A binder for this site on a DUF5615 family PIN-like protein from Phenylobacterium sp. faces a mixed surface. Nonpolar side chains from helices and strands lie among acids and a series of arginines. The binder must cover the nonpolar parts without stranding the charges beside them, since a charged group that gives up its water usually needs a partner in return.

The target sequence is MRFLVDESCSRAIADALAGAGHDLLVTSATMPGASDRELADLAVDQDRIVVSENFDFGELAVRDRVPIPGVILLQVASPRMAERVARLLAALDNLGDGTRDYLTIVEQSRIRRRRLR

The starting binder, a helical miniprotein of 94 residues, is SEEEDREIFREKKEELKRLEKEIKDPEDKKYLEEALKIIEKLEKLEVTPEEMKKLAKILIKIAEGAKDPKFKEFVYDLWADVFLIRLEREAAAQ

Predicted structure:
């Protein structure tokens, strides 16, 4: 899948997604200082699903109706990065292309999904 | 809809009351009472989106301070309900 991973995500998240074979744009390395709106517009332009811990992308997609291809927000309660990584990878293995056109919130024990369009 | 939103918060209130029976830590009991008051405000739907943002900030502080893992997860899940409901109302008001 094609993702945009913003600076709110740890390197471990980006590395895990890349190791699973996904096509990543990691914006912390390529676009330091870009606003959330600029990153959302880039995700639209490049047809990338946003992966972030920054819930402002949910506001952009839902309230502001920016046509982001999909938004995955991470809110895993575990303090251990390995568990957060495993949770994200399990969610993607379960949902796959089902994350397109959705706001998906990945929690410790629950996945929330809301259709964007 | 407002009816669906009220039901969400009513169910959260009932879930929190059940969870209360399992909470032993005194600080978590205090946080739980605070969360219950927040849910009761939200259930009435008399709060503005701005007020919902303020309540959500309190919920994050509760979630970060909570020690019981089930209670911590509950508060994050409640926060996500508040977040989504607020966004739906803001979008509808446009």
């Amino acid at each position: 899948m094609r993702f945009l991973v913003d600076e709110s995500c740890s390197r471990a998240i980006a590395d895990a997604l890349a190791g699973a074979g996904h096509d990543l744009l990691v914006t912390s390395a390529t676009m330091p200082g870009a606003s959330d709106r600029e990153l959302a517009d880039l995700a639209v332009d490049q047809d990338r699903i946003v992966v972030s811990e920054n819930f402002d992308f949910g506001e952009l997609a839902v309230r502001d109706r920016v046509p982001i291809p999909g938004v995955i927000l991470l809110q895993v309660a575990s303090p251990r990065m390995a568990e957060r990584v495993a949770r994200l990878l399990a969610a993607l293995d379960n949902l796959g292309d089902g994350t397109r056109d959705y706001l998906t919130i990945v929690e410790q024990s629950r996945i929330r999904r809301r259709r964007l369009r | 809809s407002e009816e669906e939103d009220r039901e969400i918060f009513r169910e959260k209130k009932e879930e929190l009351k059940r969870l209360e029976k399992e909470i032993k830590d005194p600080e978590d009991k205090k946080y739980l009472e605070e969360a219950l008051k927040i849910i009761e405000k939200l259930e009435k739907l008399e709060v503005t989106p701005e007020e919902m943002k303020k309540l959500a900030k309190i919920l994050i502080k509760i979630a970060e301070g909570a020690k019981d893992p089930k209670f911590k997860e509950f508060v994050y899940d409640l926060w996500a309900d508040v977040f989504l409901i607020r966004l739906e109302r803001e979008a509808a008001a446009q």

The binder meets the target mainly through its fourth helix. Every structure here is a model, and every gain, loss or preservation of binding is computed, not measured. Each mutant is made from the template, meaning the best design so far, and is compared with it. All mutations are in the binder.

The first mutant carries R86M, in helix 4. The original arginine forms a salt bridge with target E59 but also lies close to the like charge of target R63. Computed binding goes up. The methionine packs against E59, and binder K53 now packs there too, forming salt bridges with target D56 and E59. Binder F83 loses its contact with E59, and binder E73 its hydrogen bond to the backbone of target S109. A neutral side chain probably relieves the repulsion from R63 while the lysine takes over the pairing with the acid. This mutant becomes the template.

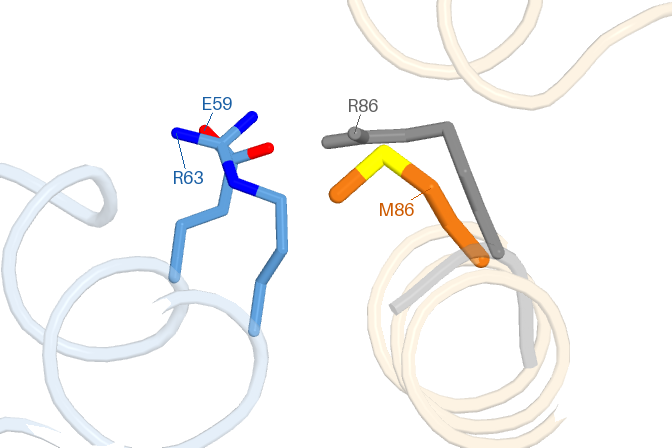
R86M beside target E59 and R63, with the old side chain in gray, the new one in orange and the target's residues in blue. Throughout, dashed lines are the polar contacts of just the one model drawn; a bond that most other predictions lack is treated as absent in the text.

A80G removes a methyl group that packs on target I105 and R112. Predicted binding is much weaker. Glycine only grazes E107 and R112, and although binder F83 gains a contact with I105, binder residues I60, Y76 and D77 each lose packing on the target. The methyl group probably fills a small space that helps seat the helix, and glycine's flexibility may also make that helix less stable.

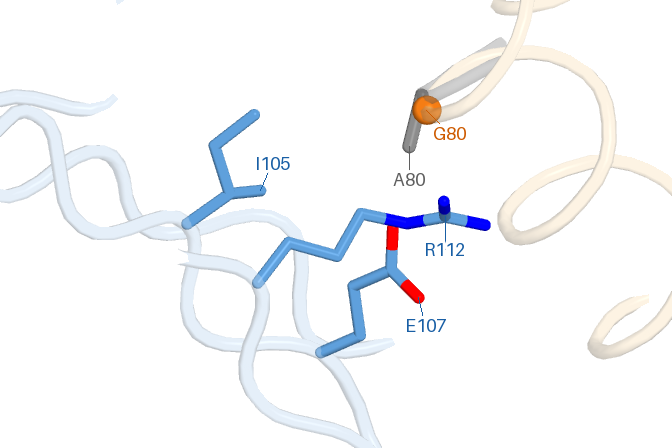
A80G with target I105, E107 and R112.

F83H changes the ring that rests on target F55, G58 and L73. The mutation is expected to hurt badly. The model finds no reliable placement for this binder, so its new contacts cannot be described. Histidine is smaller and more polar than phenylalanine, and its nitrogens would likely be poorly satisfied on such a nonpolar patch.

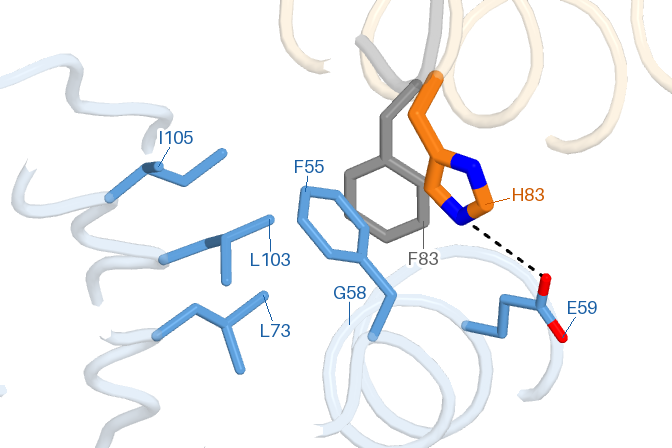
F83H with target F55, G58, E59, L73, L103 and I105.

E88D shortens, by one methylene, an acid that forms a salt bridge with target R114. The modelled interaction gets stronger. Aspartate makes the same salt bridge, so the contacts do not explain the gain. One possibility is that the shorter side chain gives up less freedom when it pairs with the arginine. The mutation is kept, and the template now carries R86M+E88D.

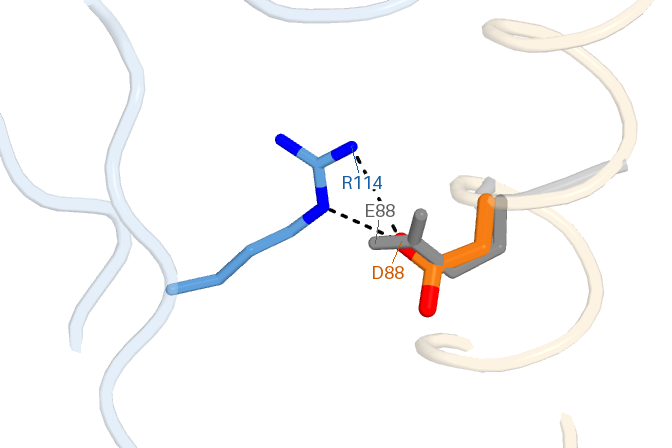
E88D with target R114.

F83H is next made in this updated template, where the phenylalanine still lies against target F55, G58 and L73. Computed binding goes down sharply. This time there is a pose to inspect, and it shows histidine touching only F55. Binder L87 gains a contact with G58, while binder I60 loses its contact with F55. The similar result in both backgrounds suggests that aromatic character alone is not enough, and that the ring must also be large and nonpolar enough to cover the patch.

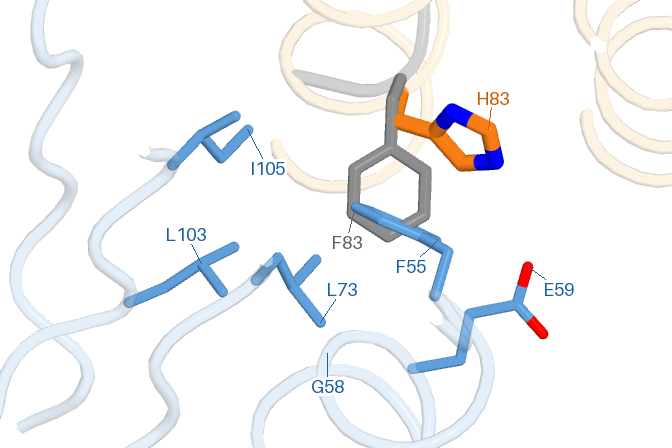
F83H in the updated template, with target F55, G58, E59, L73, L103 and I105.

W79M replaces the broad indole that packs on target F55, Q75 and I105. The change is predicted to be harmless, though it brings no gain. Methionine keeps only the contact with F55. Elsewhere, binder L87 picks up target G58 and binder K53 loses its salt bridge with target D56. A flexible nonpolar side chain that reaches F55 is apparently sufficient here, so the extent of a residue's contacts can overstate its importance. The template keeps tryptophan.

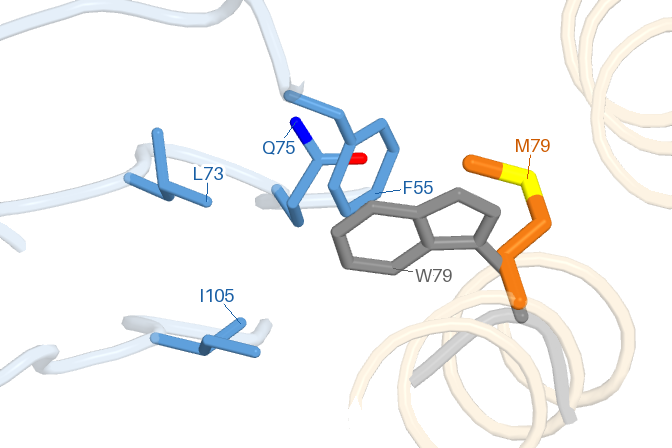
W79M with target F55, L73, Q75 and I105.

E34Q neutralizes a glutamate in helix 2 that has no lasting contact with the target. Predicted binding stays about the same. Glutamine makes no such contact either, and this charge is presumably too remote to matter. The mutation is not carried forward.

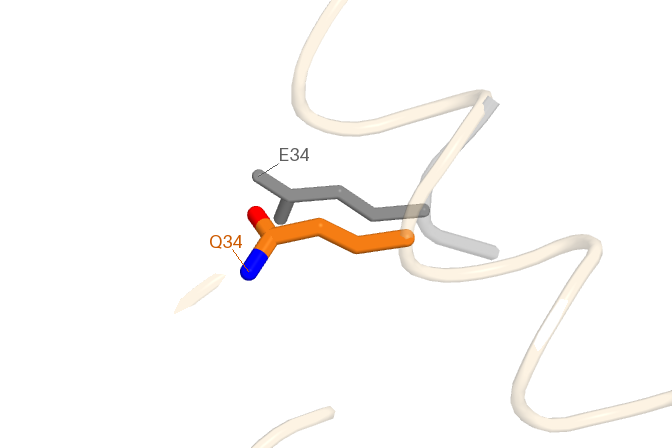
E34Q, with no target residue near enough to be drawn.

A91V enlarges a residue near the end of helix 4 that only brushes target V62 and R114. The modelled interaction is essentially unchanged. Valine touches the same residues just as lightly, and binder Q94 loses its packing on target R65. This edge of the interface seems to have room for the extra bulk but no pocket to reward it, and alanine stays.

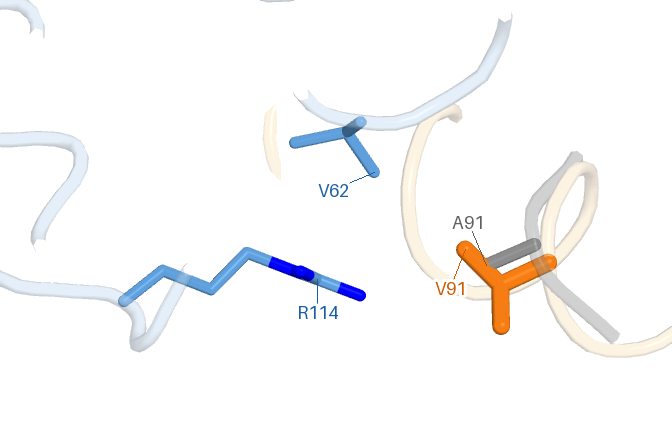
A91V with target V62 and R114.

K12P alters a lysine in helix 1 that sits near the positive charges of target R110 and R112. It is predicted to be very harmful. Proline makes no persistent contact with the target, and packing is lost between binder D77 and target E107 and between binder Q94 and target R65. Removing a like charge might be expected to help, but proline lacks the amide hydrogen that a helix needs and restricts its backbone. The likely cause is a disturbed binder fold, so the mutant says little about the lysine's charge.

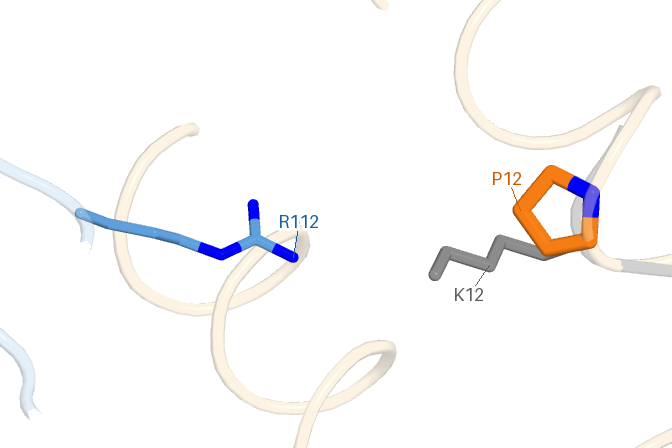
K12P with target R112.

L55Y puts an aromatic ring in helix 3, in place of a leucine that does not steadily touch the target. Computed binding holds roughly level. Tyrosine also stays clear of the target, which probably explains why the added surface makes no difference. The template retains leucine.

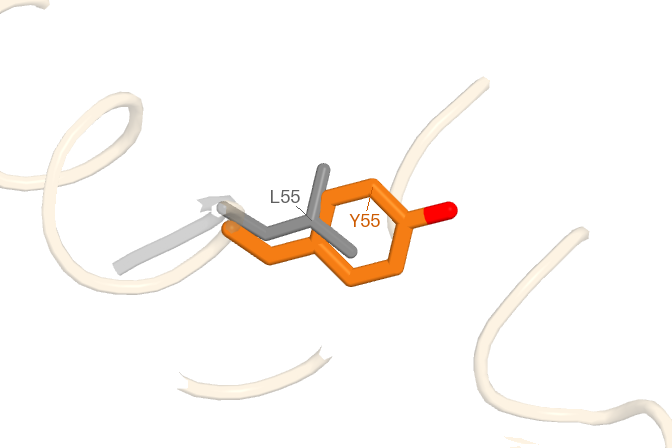
L55Y, with no target residue within drawing range.

D77E lengthens a well-connected acid in helix 4. The aspartate forms salt bridges with target R110 and R112, has a backbone hydrogen bond with R112, and packs on target E107 despite their like charges. Predicted binding is weaker. Glutamate remains near E107 and packs on R110, but the salt bridges and the hydrogen bond are gone. Binder A80 also loses its packing on R112, and binder K12 is no longer close to that arginine. The extra methylene seems to carry the carboxylate out of register with its partners.

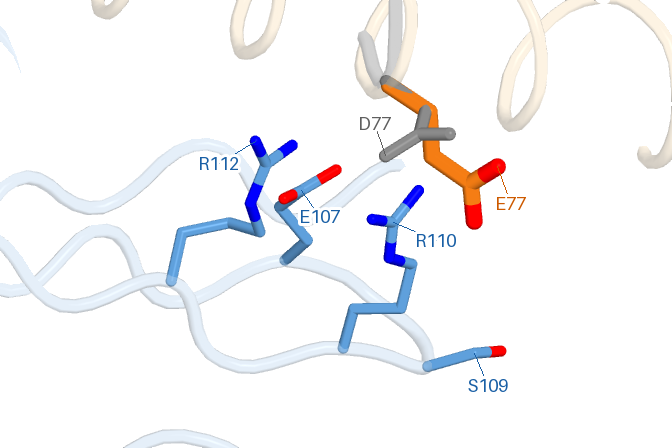
D77E with target E107, S109, R110 and R112.

D77N keeps the length of that aspartate, which bridges target R110 and R112, but turns its carboxylate into an amide. The modelled interaction gets much weaker. Asparagine makes only glancing contact with E107 and R110, and binder A80 and K12 again part from R112. Together, the two substitutions suggest that the position needs both a negative charge and a short reach, with loss of the charge the more costly. The attraction of the arginines appears to outweigh any repulsion from E107.

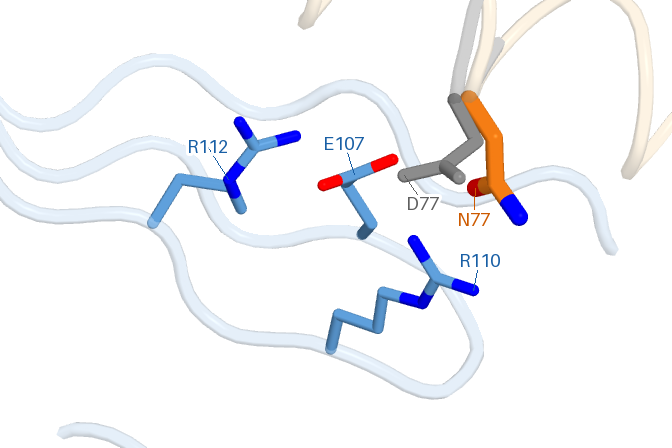
D77N with target E107, R110 and R112.

L84I moves the branch point of a leucine that packs on target I105, R112 and R114. Computed binding goes down steeply. Isoleucine still touches I105 and R114 but no longer packs on R112. Since the two side chains are isomers, shape is the probable cause. Branching next to the backbone limits the orientations available in a helix, and may keep isoleucine from filling the space that leucine occupies.

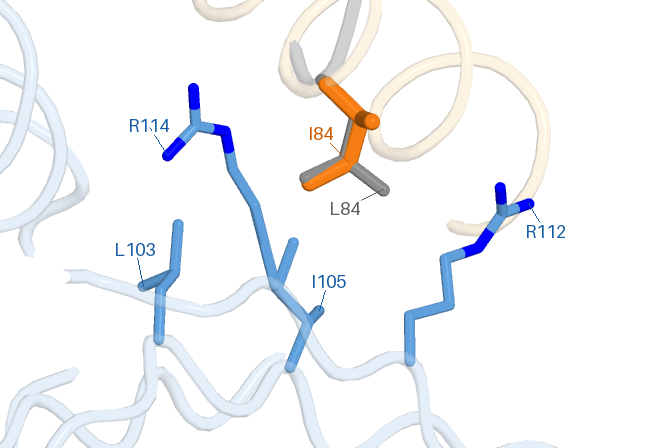
L84I with target L103, I105, R112 and R114.

L87N introduces an amide where leucine packs on target E59 and V62. This is expected to hurt severely. No dependable pose emerges, so the explanation rests on general chemistry. Asparagine resembles leucine in outline, but it would bring polar atoms against a valine that offers no side-chain hydrogen bonds, and it is also less inclined to form a helix.

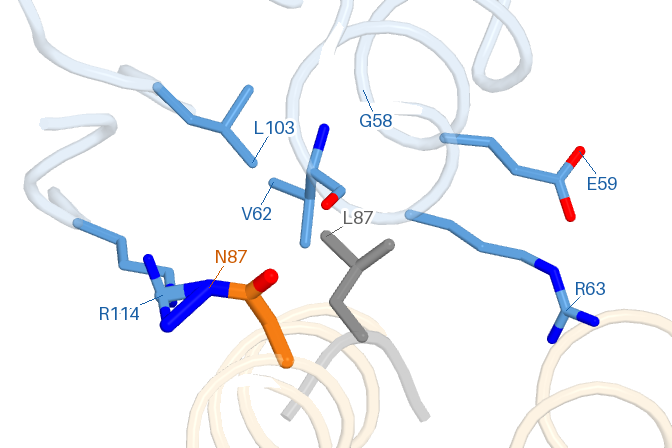
L87N with target G58, E59, V62, R63, L103 and R114.

F83L exchanges the ring on target F55, G58 and L73 for a branched aliphatic group. Predicted binding is far weaker, and the complex cannot be modelled with confidence. Histidine offers a ring with more polarity, whereas leucine offers nonpolar character without a ring. Because neither substitutes for phenylalanine, the patch probably calls for size, flatness and nonpolar character together.

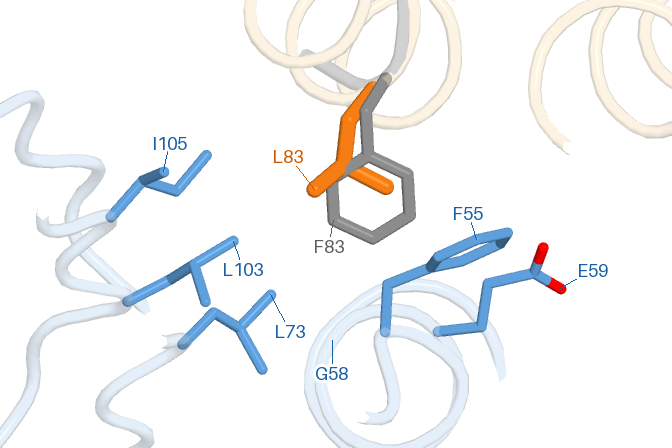
F83L laid onto the earlier design's pose, with target F55, G58, E59, L73, L103 and I105.

L84A trims to a methyl group the leucine that lies against target I105, R112 and R114. The mutation is predicted to be highly harmful. The binder's placement becomes uncertain, but alanine would presumably leave a gap over the isoleucine and the stems of the arginines. Alanine suits helices well, so this result, like that for isoleucine, points to a need for leucine's particular reach and shape.

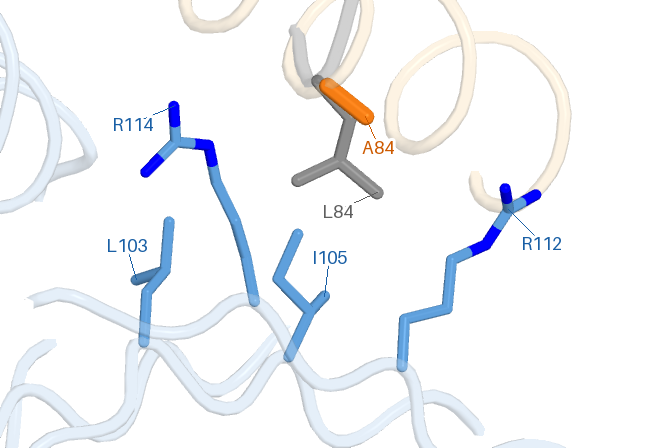
L84A laid onto the earlier design's pose, with target L103, I105, R112 and R114.

E90K reverses the charge of a glutamate that packs on target R63 and forms a salt bridge with it, while lying near the like charge of target E59. The modelled interaction gets far weaker. Lysine still packs on R63 but now sets one positive charge beside another, and it makes no salt bridge with E59. Binder D77 also loses its packing on target E107. The arginine appears to govern which charge belongs here, in keeping with the predicted gain from removing the positive charge at binder position 86.

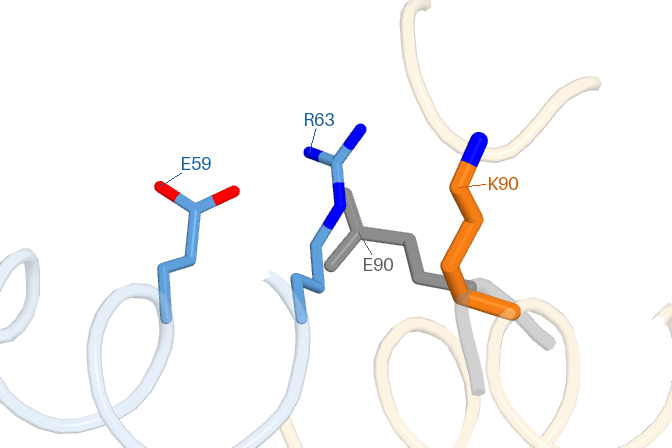
E90K with target E59 and R63.

A80L places a larger nonpolar group where alanine packs on target I105 and R112. Computed binding goes down by a wide margin, and the model settles on no trustworthy arrangement. The helix probably lies so close to the target that leucine would push it away. With glycine apparently too small, the space seems to fit about one methyl group.

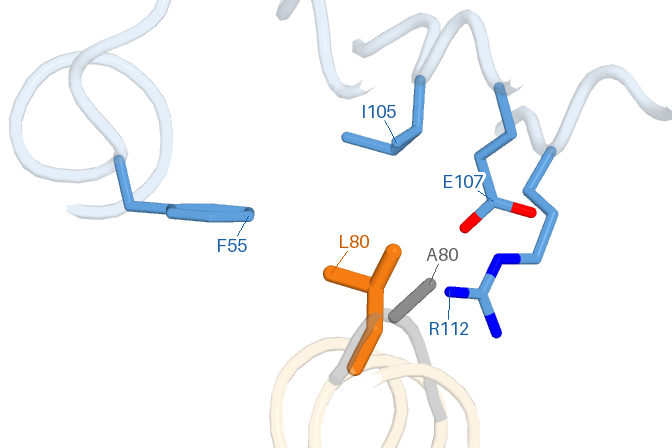
A80L with target F55, I105, E107 and R112.

E73L replaces a binder glutamate that packs on target Q108 and hydrogen-bonds to target S109. Predicted binding is much weaker. Leucine leaves both partners and packs on target A77 instead, while binder D77 loses its packing on target E107. The polar link probably secures this end of helix 4 to the target's loop, and a new nonpolar contact does not appear to make up for it.

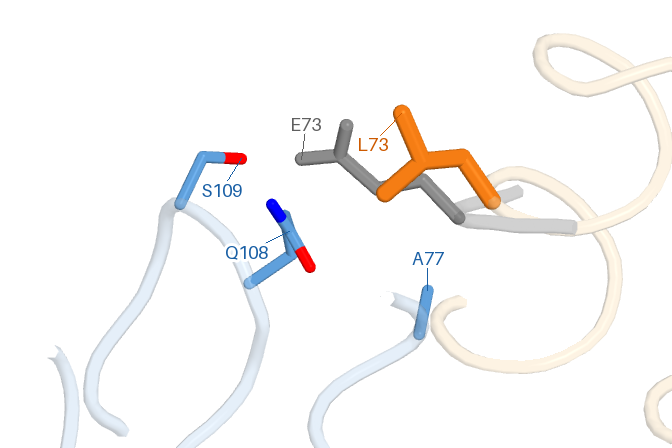
E73L with target A77, Q108 and S109.

The best design overall is R86M+E88D. Its predicted binding is far stronger than that of the starting binder, and its interface is modelled with confidence.

Its sequence is SEEEDREIFREKKEELKRLEKEIKDPEDKKYLEEALKIIEKLEKLEVTPEEMKKLAKILIKIAEGAKDPKFKEFVYDLWADVFLIMLDREAAAQ

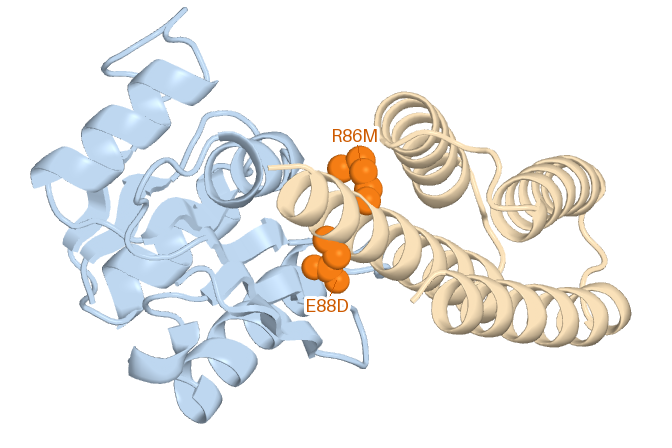
The whole final complex, with the target in pale blue, the binder in pale orange and the side chains that differ from the start as orange spheres.

For this target, the predictions favor a helix with a closely fitted nonpolar face. On the binder, that means phenylalanine at 83 over target F55, G58 and L73, alanine at 80 against I105 and R112, leucine at 84 against I105, R112 and R114, and leucine at 87 on E59 and V62. Around this face they favor acids with specific partners: binder E73 for target S109, D77 for R110 and R112, D88 for R114, and E90 for R63. Neutral methionine is preferred to arginine at 86, with binder K53 pairing with target D56 and E59. Position 79 accepts methionine as well as tryptophan, and the changes tried at 34, 55 and 91 make little difference.

The predictions argue against a positive charge near target R63, polar replacements in the nonpolar face, changes of size or branching at 80, 83 and 84, a longer or neutral side chain at 77, a nonpolar one at 73, and proline within helix 1.